The target is D-ribose pyranase from Spiroplasma helicoides.

Target sequence: MLKSNFINSNILEVVSKMGHFDTICICDAGLPIPKEVVRIDLSYVKGKPPFLDLVNSFAEIFSFQKVILASEIKTENSENLNALKKIIDPNKMEFLPHEDFKKLTKNCVAIIRTGECTKFSNIILESGVNF

Starting minibinder: GEEEEEEEEELLEGLSPEEKEEYRRMVRKLSFIFLMIKILAKRAGEDEETRERLRYYMREAAIAAARMRRRFGVKLADRRIRRLKKEAFQ

Here is the predicted structure of the unmutated complex.
Amino acid sequence: MLKSNFINSNILEVVSKMGHFDTICICDAGLPIPKEVVRIDLSYVKGKPPFLDLVNSFAEIFSFQKVILASEIKTENSENLNALKKIIDPNKMEFLPHEDFKKLTKNCVAIIRTGECTKFSNIILESGVNF
Amino acid sequence: GEEEEEEEEELLEGLSPEEKEEYRRMVRKLSFIFLMIKILAKRAGEDEETRERLRYYMREAAIAAARMRRRFGVKLADRRIRRLKKEAFQ
């Protein structure tokens, strides 16, 4: 048994192969996922799992140098943005228009879909180095 | 296009499966960096922070391209880099 709380084998397989500048996305239930990108769908009913729960758990096992968010979250979902700022250093946050965010998802090694139903609850995490 | 993909496939023919996977990871990384450069360049007039971030990704693109040339040779790397630039900046 892994000592870590994070035990999802599909996510762990992807993360174990990621290097510097590789990206992975955690998204809400509504984000379009390009067919050529690995889809890890954790959703099972509306709202579950929540976006913030997954981001919080993922941040415990993943070394990232930047995160990318849609700018629209600032006005359309300030509650989730404020909660994200408690998990992730705001100095690591990059805000881009949602249309540019969507273009960047094509380069992610995987997209992890949550059941989140609140607007613009999507984040791209850019791998750093831990050494 | 399709001709460039066939030429790349021919150049990749001599690589092991592990080398091909490493190549694909490097290509994905450089593609991401080029797209960030395009996005930030459109907005560089907004403020100095955006210009600083643009310079960061430009520097990282040069480093990543140099690593790709070193690892896979100039011929293969430069052919793919030219294609990635066309895809990002066209």
């Amino acid at each position: 048994m892994l000592k870590s709380n994070f035990i999802n084998s599909n996510i762990l397989e992807v993360v174990s192969k990621m290097g510097h500048f590789d990206t992975i996305c955690i998204c809400d239930a509504g984000l379009p996922i390009p067919k050529e990108v690995v889809r890890i769908d954790l959703s099972y009913v509306k709202g579950k799992p929540p976006f913030l729960d997954l981001v919080n758990s993922f941040a415990e096992i993943f070394s990232f140098q930047k995160v990318i968010l849609a700018s629209e979250i600032k006005t359309e979902n300030s509650e989730n943005l404020n909660a994200l700022k408690k998990i992730i250093d705001p100095n690591k946050m990059e805000f881009l228009p949602h249309e540019d965010f969507k273009k960047l998802t094509k380069n992610c090694v995987a997209i992890i879909r949550t059941g989140e139903c609140t607007k613009f609850s999507n984040i791209i995490l850019e791998s750093g180095v831990n050494f | 296009g399709e001709e460039e993909e066939e030429e790349e496939e021919e150049l990749l023919e001599g690589l092991s499966p592990e080398e091909k996977e490493e190549y694909r990871r490097m290509v994905r990384k450089l593609s991401f960096i080029f797209l960030m450069i395009k996005i930030l360049a459109k907005r560089a007039g907004e403020d100095e922070e955006t210009r600083e971030r643009l310079r960061y990704y430009m520097r990282e693109a040069a480093i990543a391209a140099a690593r790709m040339r070193r690892r896979f040779g100039v011929k293969l790397a430069d052919r793919r880099i030219r294609r990635l630039k066309k895809e990002a900046f066209q």

All structures and binding effects here are computed predictions, not laboratory measurements.

## Variant 1: Arg53

The binder's Arg53, on helix 3, forms a salt bridge with target Glu94 and rests against the like-charged target Lys66. What does Arg53→Phe do to affinity?

Prediction: It lowers it.

Phenylalanine still lies against both residues, and binder Arg43 gains a hydrogen bond to the backbone of target Phe95. Losing the salt bridge probably outweighs any relief from charge repulsion. The starting design remains the running best.

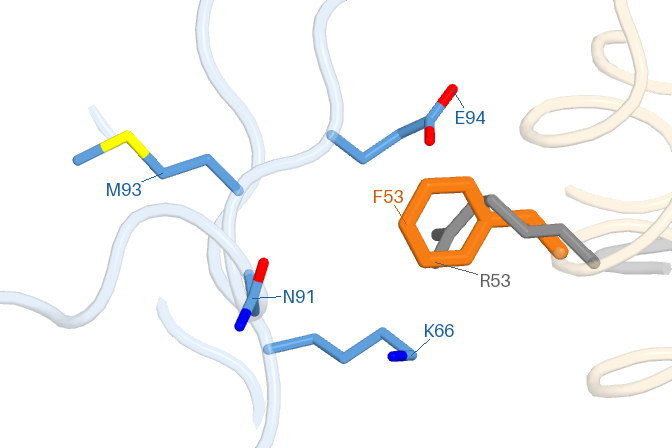
Arg53→Phe near target Lys66 and Glu94, with the old side chain gray, the new one orange and target residues blue. Throughout, dashed lines are the polar contacts of just the one model drawn; the description keeps to bonds found in a majority of the models.

## Variant 2: Lys29, Phe32, Arg53 and Tyr57

On binder helix 2, Lys29 touches target Phe21 and hydrogen-bonds to the His20 backbone, while Phe32 nestles among target Thr23, Ile68, Leu104, Asn107 and Glu126. On helix 3, Arg53 pairs with target Glu94, and Tyr57 hydrogen-bonds to Glu126. With Lys29→Glu, Phe32→Ala, Arg53→Tyr and Tyr57→Phe, does binding go down?

Prediction: Yes, it drops sharply.

No reliable bound arrangement emerges. A reversed charge, a missing ring and lost polar partners could all contribute.

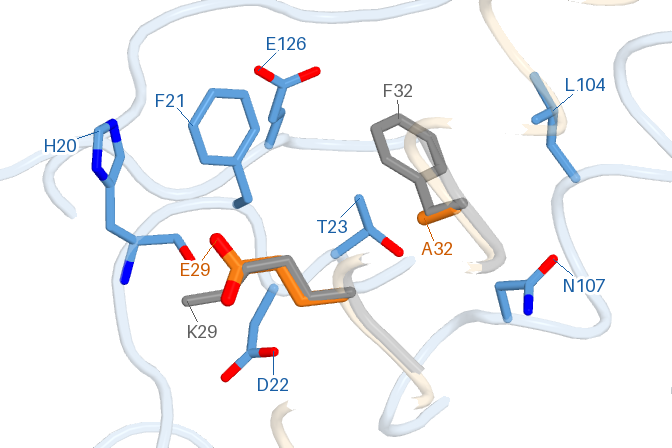
Phe32→Ala and Lys29→Glu, overlaid on the earlier pose near target His20, Phe21 and Leu104.

## Variant 3: Tyr57

The binder's Tyr57 reaches target Glu126 with a hydrogen bond. If it carried Tyr57→Asn alone, would binding get stronger?

Prediction: No, it would weaken greatly.

The model cannot place this binder with confidence. Asparagine can also donate hydrogen bonds, but it probably lacks the reach and bulk of tyrosine.

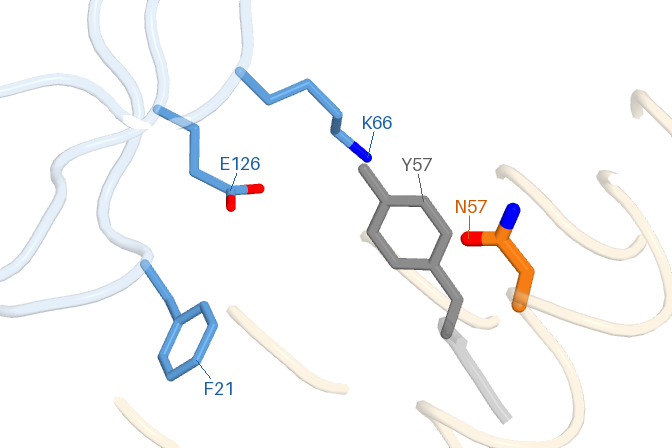
Tyr57→Asn beside target Phe21, Lys66 and Glu126.

## Variant 4: Leu40, Arg43, Tyr56 and Glu60

Binder Leu40 grazes target Glu94, and Arg43 brushes the stretch from Phe95 to Pro97. Binder Tyr56 and Glu60 rest on target Phe21, with Tyr56 also hydrogen-bonding to Gln65. Do Leu40→Phe, Arg43→Ile, Tyr56→Asp and Glu60→Asp together improve on the running best?

Prediction: No, they are a step backward.

Phe40 settles against Glu94 and Ile43 skims Phe95, but neither aspartate keeps a stable contact. Short, charged side chains make poor partners for an aromatic ring, so uncovering Phe21 may be part of the cost.

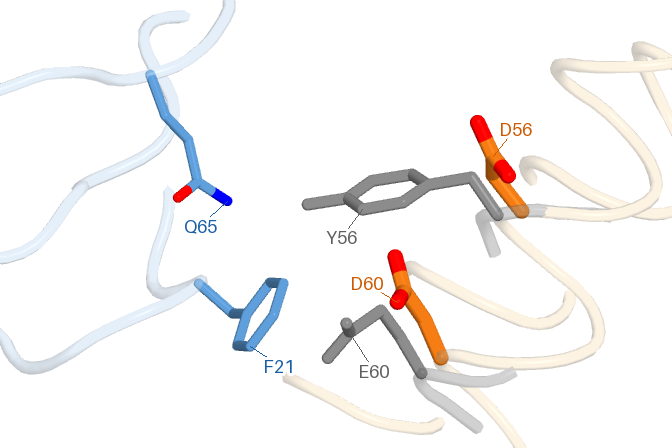
Tyr56→Asp and Glu60→Asp near target Phe21 and Gln65.

## Variant 5: Leu40

The binder's Leu40, on helix 2, only grazes target Glu94. Does Leu40→Asn strengthen or weaken the complex?

Prediction: It weakens it.

Asparagine makes the same faint contact, so the interface offers no explanation. It favors helices less than leucine does, which might unsettle the binder itself.

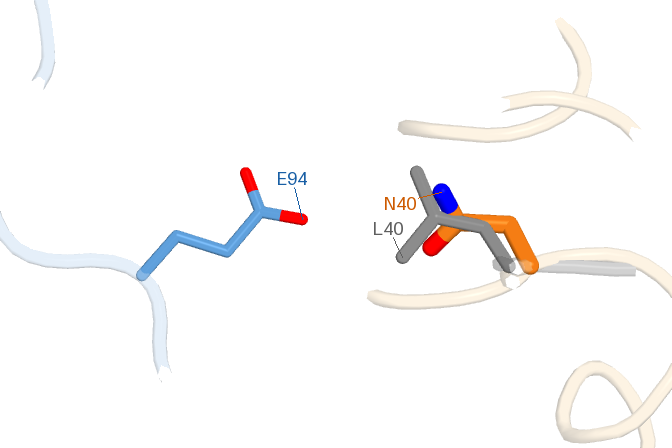
Leu40→Asn beside target Glu94.

## Variant 6: Lys29

Binder Lys29 lies against target Phe21 and hydrogen-bonds to the His20 backbone. What does Lys29→Arg do to affinity?

Prediction: It raises it.

Arginine stays on Phe21 and trades the backbone bond for a salt bridge with target Glu126. Binder Arg25 also settles against target Gly19 and Asp22, though Phe32 loses touch with Thr23 and Asn107. Arginine's long reach and flat, charged tip plausibly suit an aromatic ring with acidic neighbors. This variant becomes the running best.

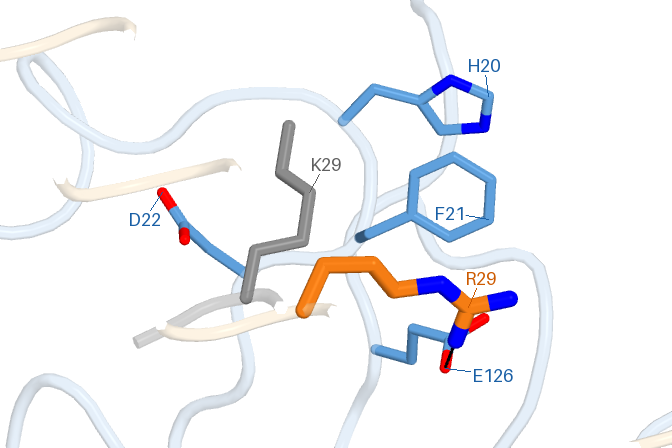
Lys29→Arg among target His20, Phe21, Asp22 and Glu126.

## Variant 7: Phe32

Binder Phe32 now rests on target Ile68 and Leu104. If Phe32→His is introduced, does binding go down?

Prediction: No, it goes up.

Histidine keeps Leu104 but loses Ile68, so the contacts do not explain the gain. A smaller, polar ring may be more comfortable beside target Asn107 and Glu126. His32 joins Arg29 in the running best.

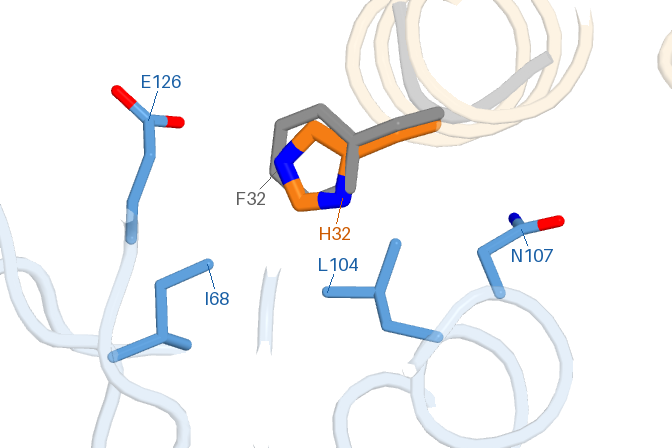
Phe32→His among target Ile68, Leu104, Asn107 and Glu126.

## Variant 8: Leu35, Ile39, Arg53 and Glu60

Binder Leu35 contacts target Leu104, and Ile39 contacts Leu96 and Asp100. Binder Arg53 engages target Glu94 and the Phe95 backbone, while Glu60 grazes Phe21. With Leu35→Ile, Ile39→Trp, Arg53→Gln and Glu60→Asp, would binding get stronger?

Prediction: No, it would weaken instead.

Ile35 adds contact with target Lys103, and Trp39 swaps Asp100 for Pro97. Gln53 hardly reaches Glu94, and Asp60 loses touch. The missing salt bridge at 53 is a reasonable suspect, echoing variant 1, but it is not isolated here.

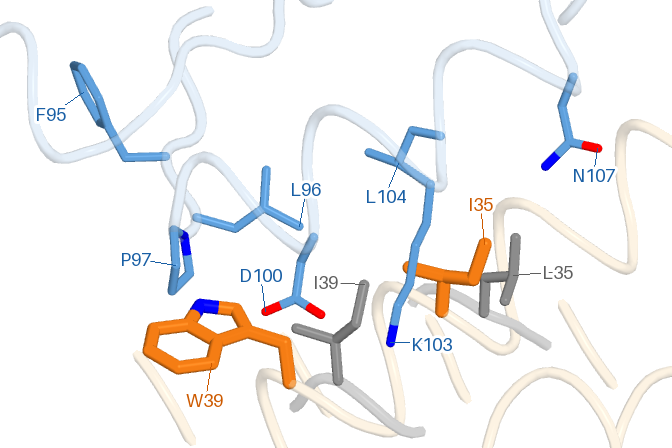
Leu35→Ile and Ile39→Trp facing target Leu96, Pro97, Lys103 and Leu104.

## Variant 9: Arg28, Lys42, Arg43 and Glu60

Binder Arg28 forms a salt bridge with target Asp22, and Lys42 sits near the like-charged target Lys103. Binder Arg43 and Glu60 lightly brush target Pro97 and Phe21, respectively. Is the variant with Arg28→Leu, Lys42→Arg, Arg43→Lys and Glu60→Ala an improvement over the running best?

Prediction: Yes, an improvement.

The binder shifts on the target. Leu28 meets Asn107 and Ala60 meets Phe21, while Arg42 and Lys43 form salt bridges with Asp100 and Glu94. Binder Arg29 switches from Glu126 to Asp22 and regains the His20 backbone. Better charge pairing and an uncharged neighbor for Phe21 may both help, though no single mutation can take the credit. All four enter the running best.

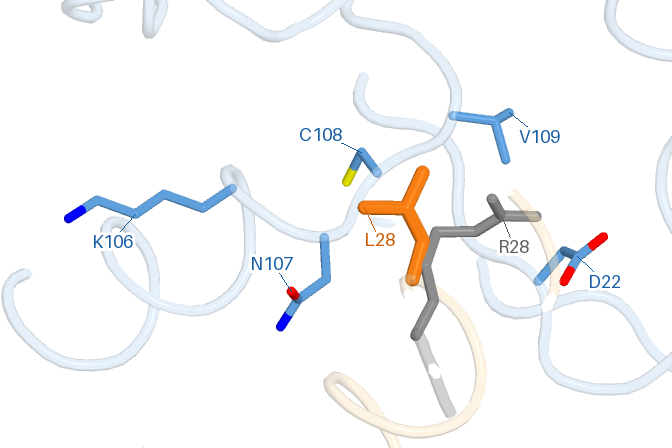
Arg28→Leu near target Asp22, Asn107 and Val109.

## Variant 10: Arg70

Binder Arg70, on helix 3, has no lasting contact with the target. Does Arg70→Ala strengthen or weaken the complex?

Prediction: It does neither.

Alanine makes no contact either, and it suits a helix, so probably little is disturbed. The running best keeps Arg70.

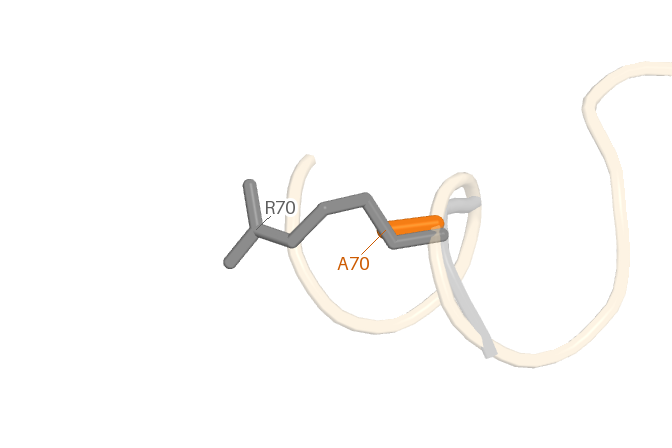
Arg70→Ala, with no target residue close enough to draw.

## Variant 11: Ile33

Binder Ile33, on helix 2, presses against target Phe21. What does Ile33→Asn do to affinity?

Prediction: It lowers it substantially.

Asparagine only skims the ring. Binder His32 also loses target Asn107, and Lys43 loses its salt bridge with Glu94, although Arg25 gains one with Asp22. Hydrophobic packing on Phe21 appears to help hold the whole helix in position.

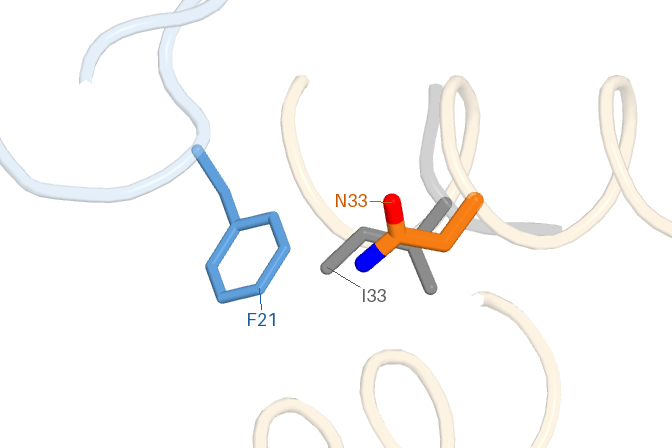
Ile33→Asn beside target Phe21.

## Variant 12: Arg29, His32, Arg53 and Tyr56

Binder Arg29 engages target His20, Phe21 and Asp22, while His32 touches Thr23 and Asn107 and now hydrogen-bonds to Glu126. Binder Arg53 pairs with target Glu94, and Tyr56 contacts Phe21 and Gln65. With Arg29→Lys, His32→Ile, Arg53→Asp and Tyr56→Leu, does binding go down?

Prediction: Yes, it falls steeply.

The model finds no convincing complex. The variant undoes an earlier gain at 29, removes hydrogen-bonding groups at 32 and 56, and puts a negative charge where Glu94 had a positive partner. Any of these could matter.

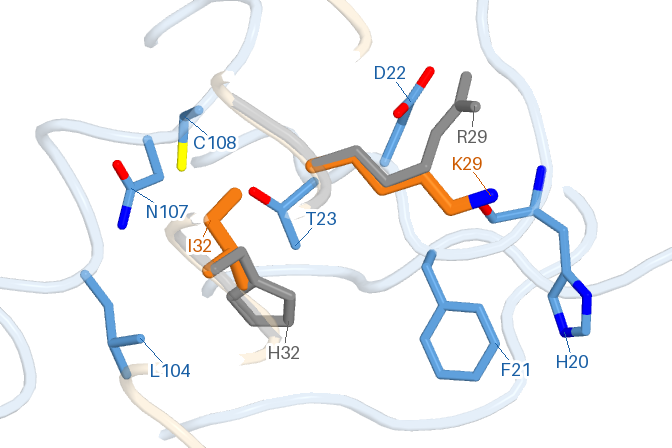
His32→Ile and Arg29→Lys, overlaid on the earlier pose near target Phe21, Asp22, Thr23 and Asn107.

## Variant 13: Arg25, Leu28, Met36 and Arg53

Binder Arg25 brushes target Lys17 and Asp22, Leu28 rests on Asn107, Met36 lies on Ile68 and Leu104, and Arg53 pairs with Glu94. If the binder carried Arg25→Leu, Leu28→Tyr, Met36→Ile and Arg53→Asn, would binding get stronger?

Prediction: No, it would be much weaker.

The binder's placement becomes uncertain. Asn53 cannot form a salt bridge, and a bulky tyrosine or branched isoleucine may fit poorly, but these effects cannot be separated.

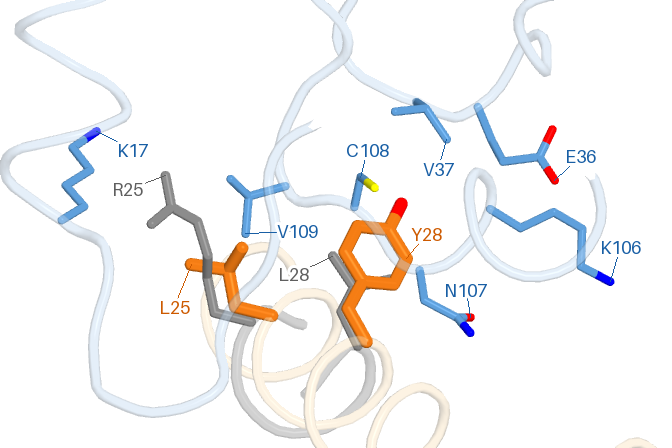
Leu28→Tyr and Arg25→Leu near target Lys17, Asn107 and Val109.

## Variant 14: Glu4

Binder Glu4, on helix 1, makes no stable contact with the target. Is Glu4→Asp an improvement over the running best?

Prediction: No, it is on par.

Aspartate keeps the charge and likewise stays clear of the target, which presumably explains the tolerance. Glu4 is retained.

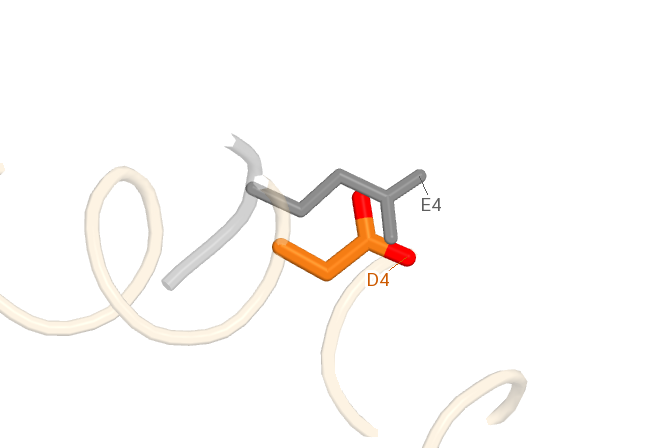
Glu4→Asp, with no target residue near enough to show.

## Variant 15: Ser31, His32, Leu35 and Arg42

Binder Ser31 hydrogen-bonds to target Asn107, and His32 contacts Thr23, Asn107 and Glu126. Binder Leu35 lies on target Lys103 and Leu104, and Arg42 pairs with Asp100. Do Ser31→Thr, His32→Val, Leu35→Ile and Arg42→Gln strengthen or weaken the complex?

Prediction: They weaken it severely.

No dependable binding pose remains. Threonine, valine and isoleucine all branch close to the backbone, and clustering them may strain helix 2. Losing the histidine ring and the charge at 42 could add to the damage.

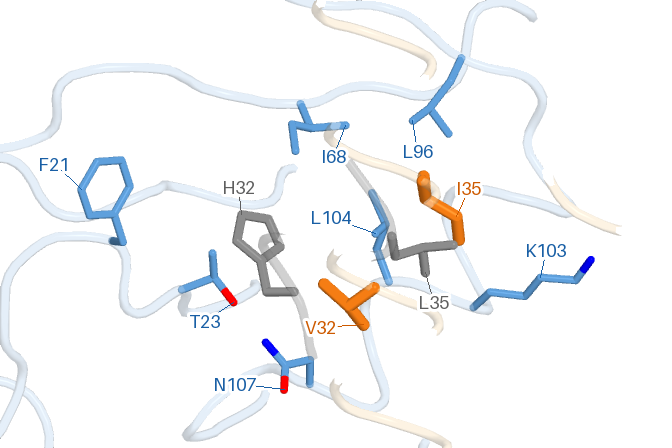
His32→Val and Leu35→Ile near target Thr23, Lys103, Leu104 and Asn107.

## Variant 16: Leu28, Met36, Ile39 and Arg42

Binder Leu28 touches target Asn107, Met36 covers Ile68 and Leu104, Ile39 meets Leu96, Asp100 and Leu104, and Arg42 pairs with Asp100. What do Leu28→Ile, Met36→Lys, Ile39→Leu and Arg42→Ala do to affinity?

Prediction: They leave it about unchanged.

Ile28 adds target Val109, and Lys36 forms salt bridges with Glu94 and Glu126. Meanwhile Leu39 keeps only Leu96, Ala42 loses contact, and binder Lys43 lets go of Glu94. Gains and losses may cancel, and the running best stands.

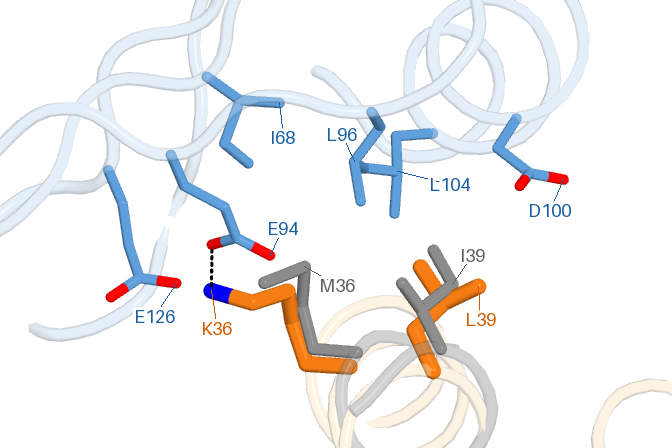
Met36→Lys and Ile39→Leu near target Ile68, Glu94, Leu96 and Glu126.

## The final design

The overall best is variant 9, which carries Arg28→Leu, Lys29→Arg, Phe32→His, Lys42→Arg, Arg43→Lys and Glu60→Ala. It is predicted to bind far better than the starting design, with a confidently modelled interface.

Final sequence: GEEEEEEEEELLEGLSPEEKEEYRRMVLRLSHIFLMIKILARKAGEDEETRERLRYYMRAAAIAAARMRRRFGVKLADRRIRRLKKEAFQ

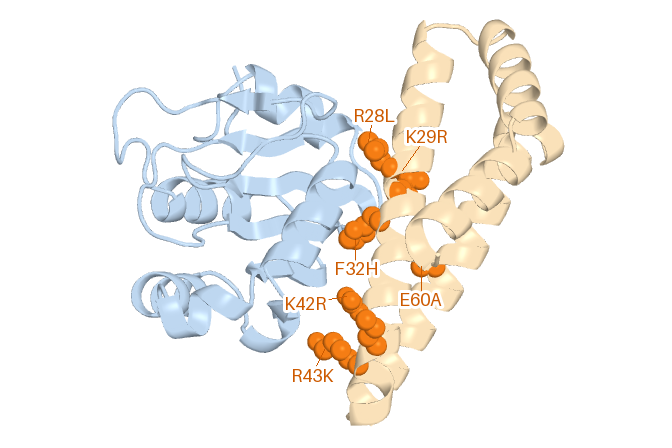
The final complex, with the target pale blue, the binder pale orange and side chains that differ from the start as orange spheres.

## What this target wants

The predictions favor a binder that surrounds target Phe21 with nonpolar surface from helices 2 and 3. Binder Ile33, Tyr56, Tyr57 and Ala60 supply it, and the tyrosines also hydrogen-bond to target Gln65 and Glu126. Position 29 prefers arginine to lysine, and position 32 prefers histidine to phenylalanine.

Along helix 2, binder Leu28 and Ser31 meet target Asn107, while Leu35, Met36 and Ile39 cover the hydrophobic patch of Ile68, Leu96 and Leu104. Positive side chains at 29, 42, 43 and 53 pair with target Asp22, Asp100 and Glu94. Arg53 looks worth keeping, since every variant that replaces it has weaker predicted binding. Positions 28, 36, 39 and 42 allow at least one alternative combination, and the mutations tried at 4 and 70 make little difference.

The predictions argue against asparagine at 33, 40 or 57, most strongly at 33 and 57. More tentatively, because the evidence comes from combined mutations, they disfavor aspartates beside target Phe21 and small or aliphatic replacements for the ring at binder position 32.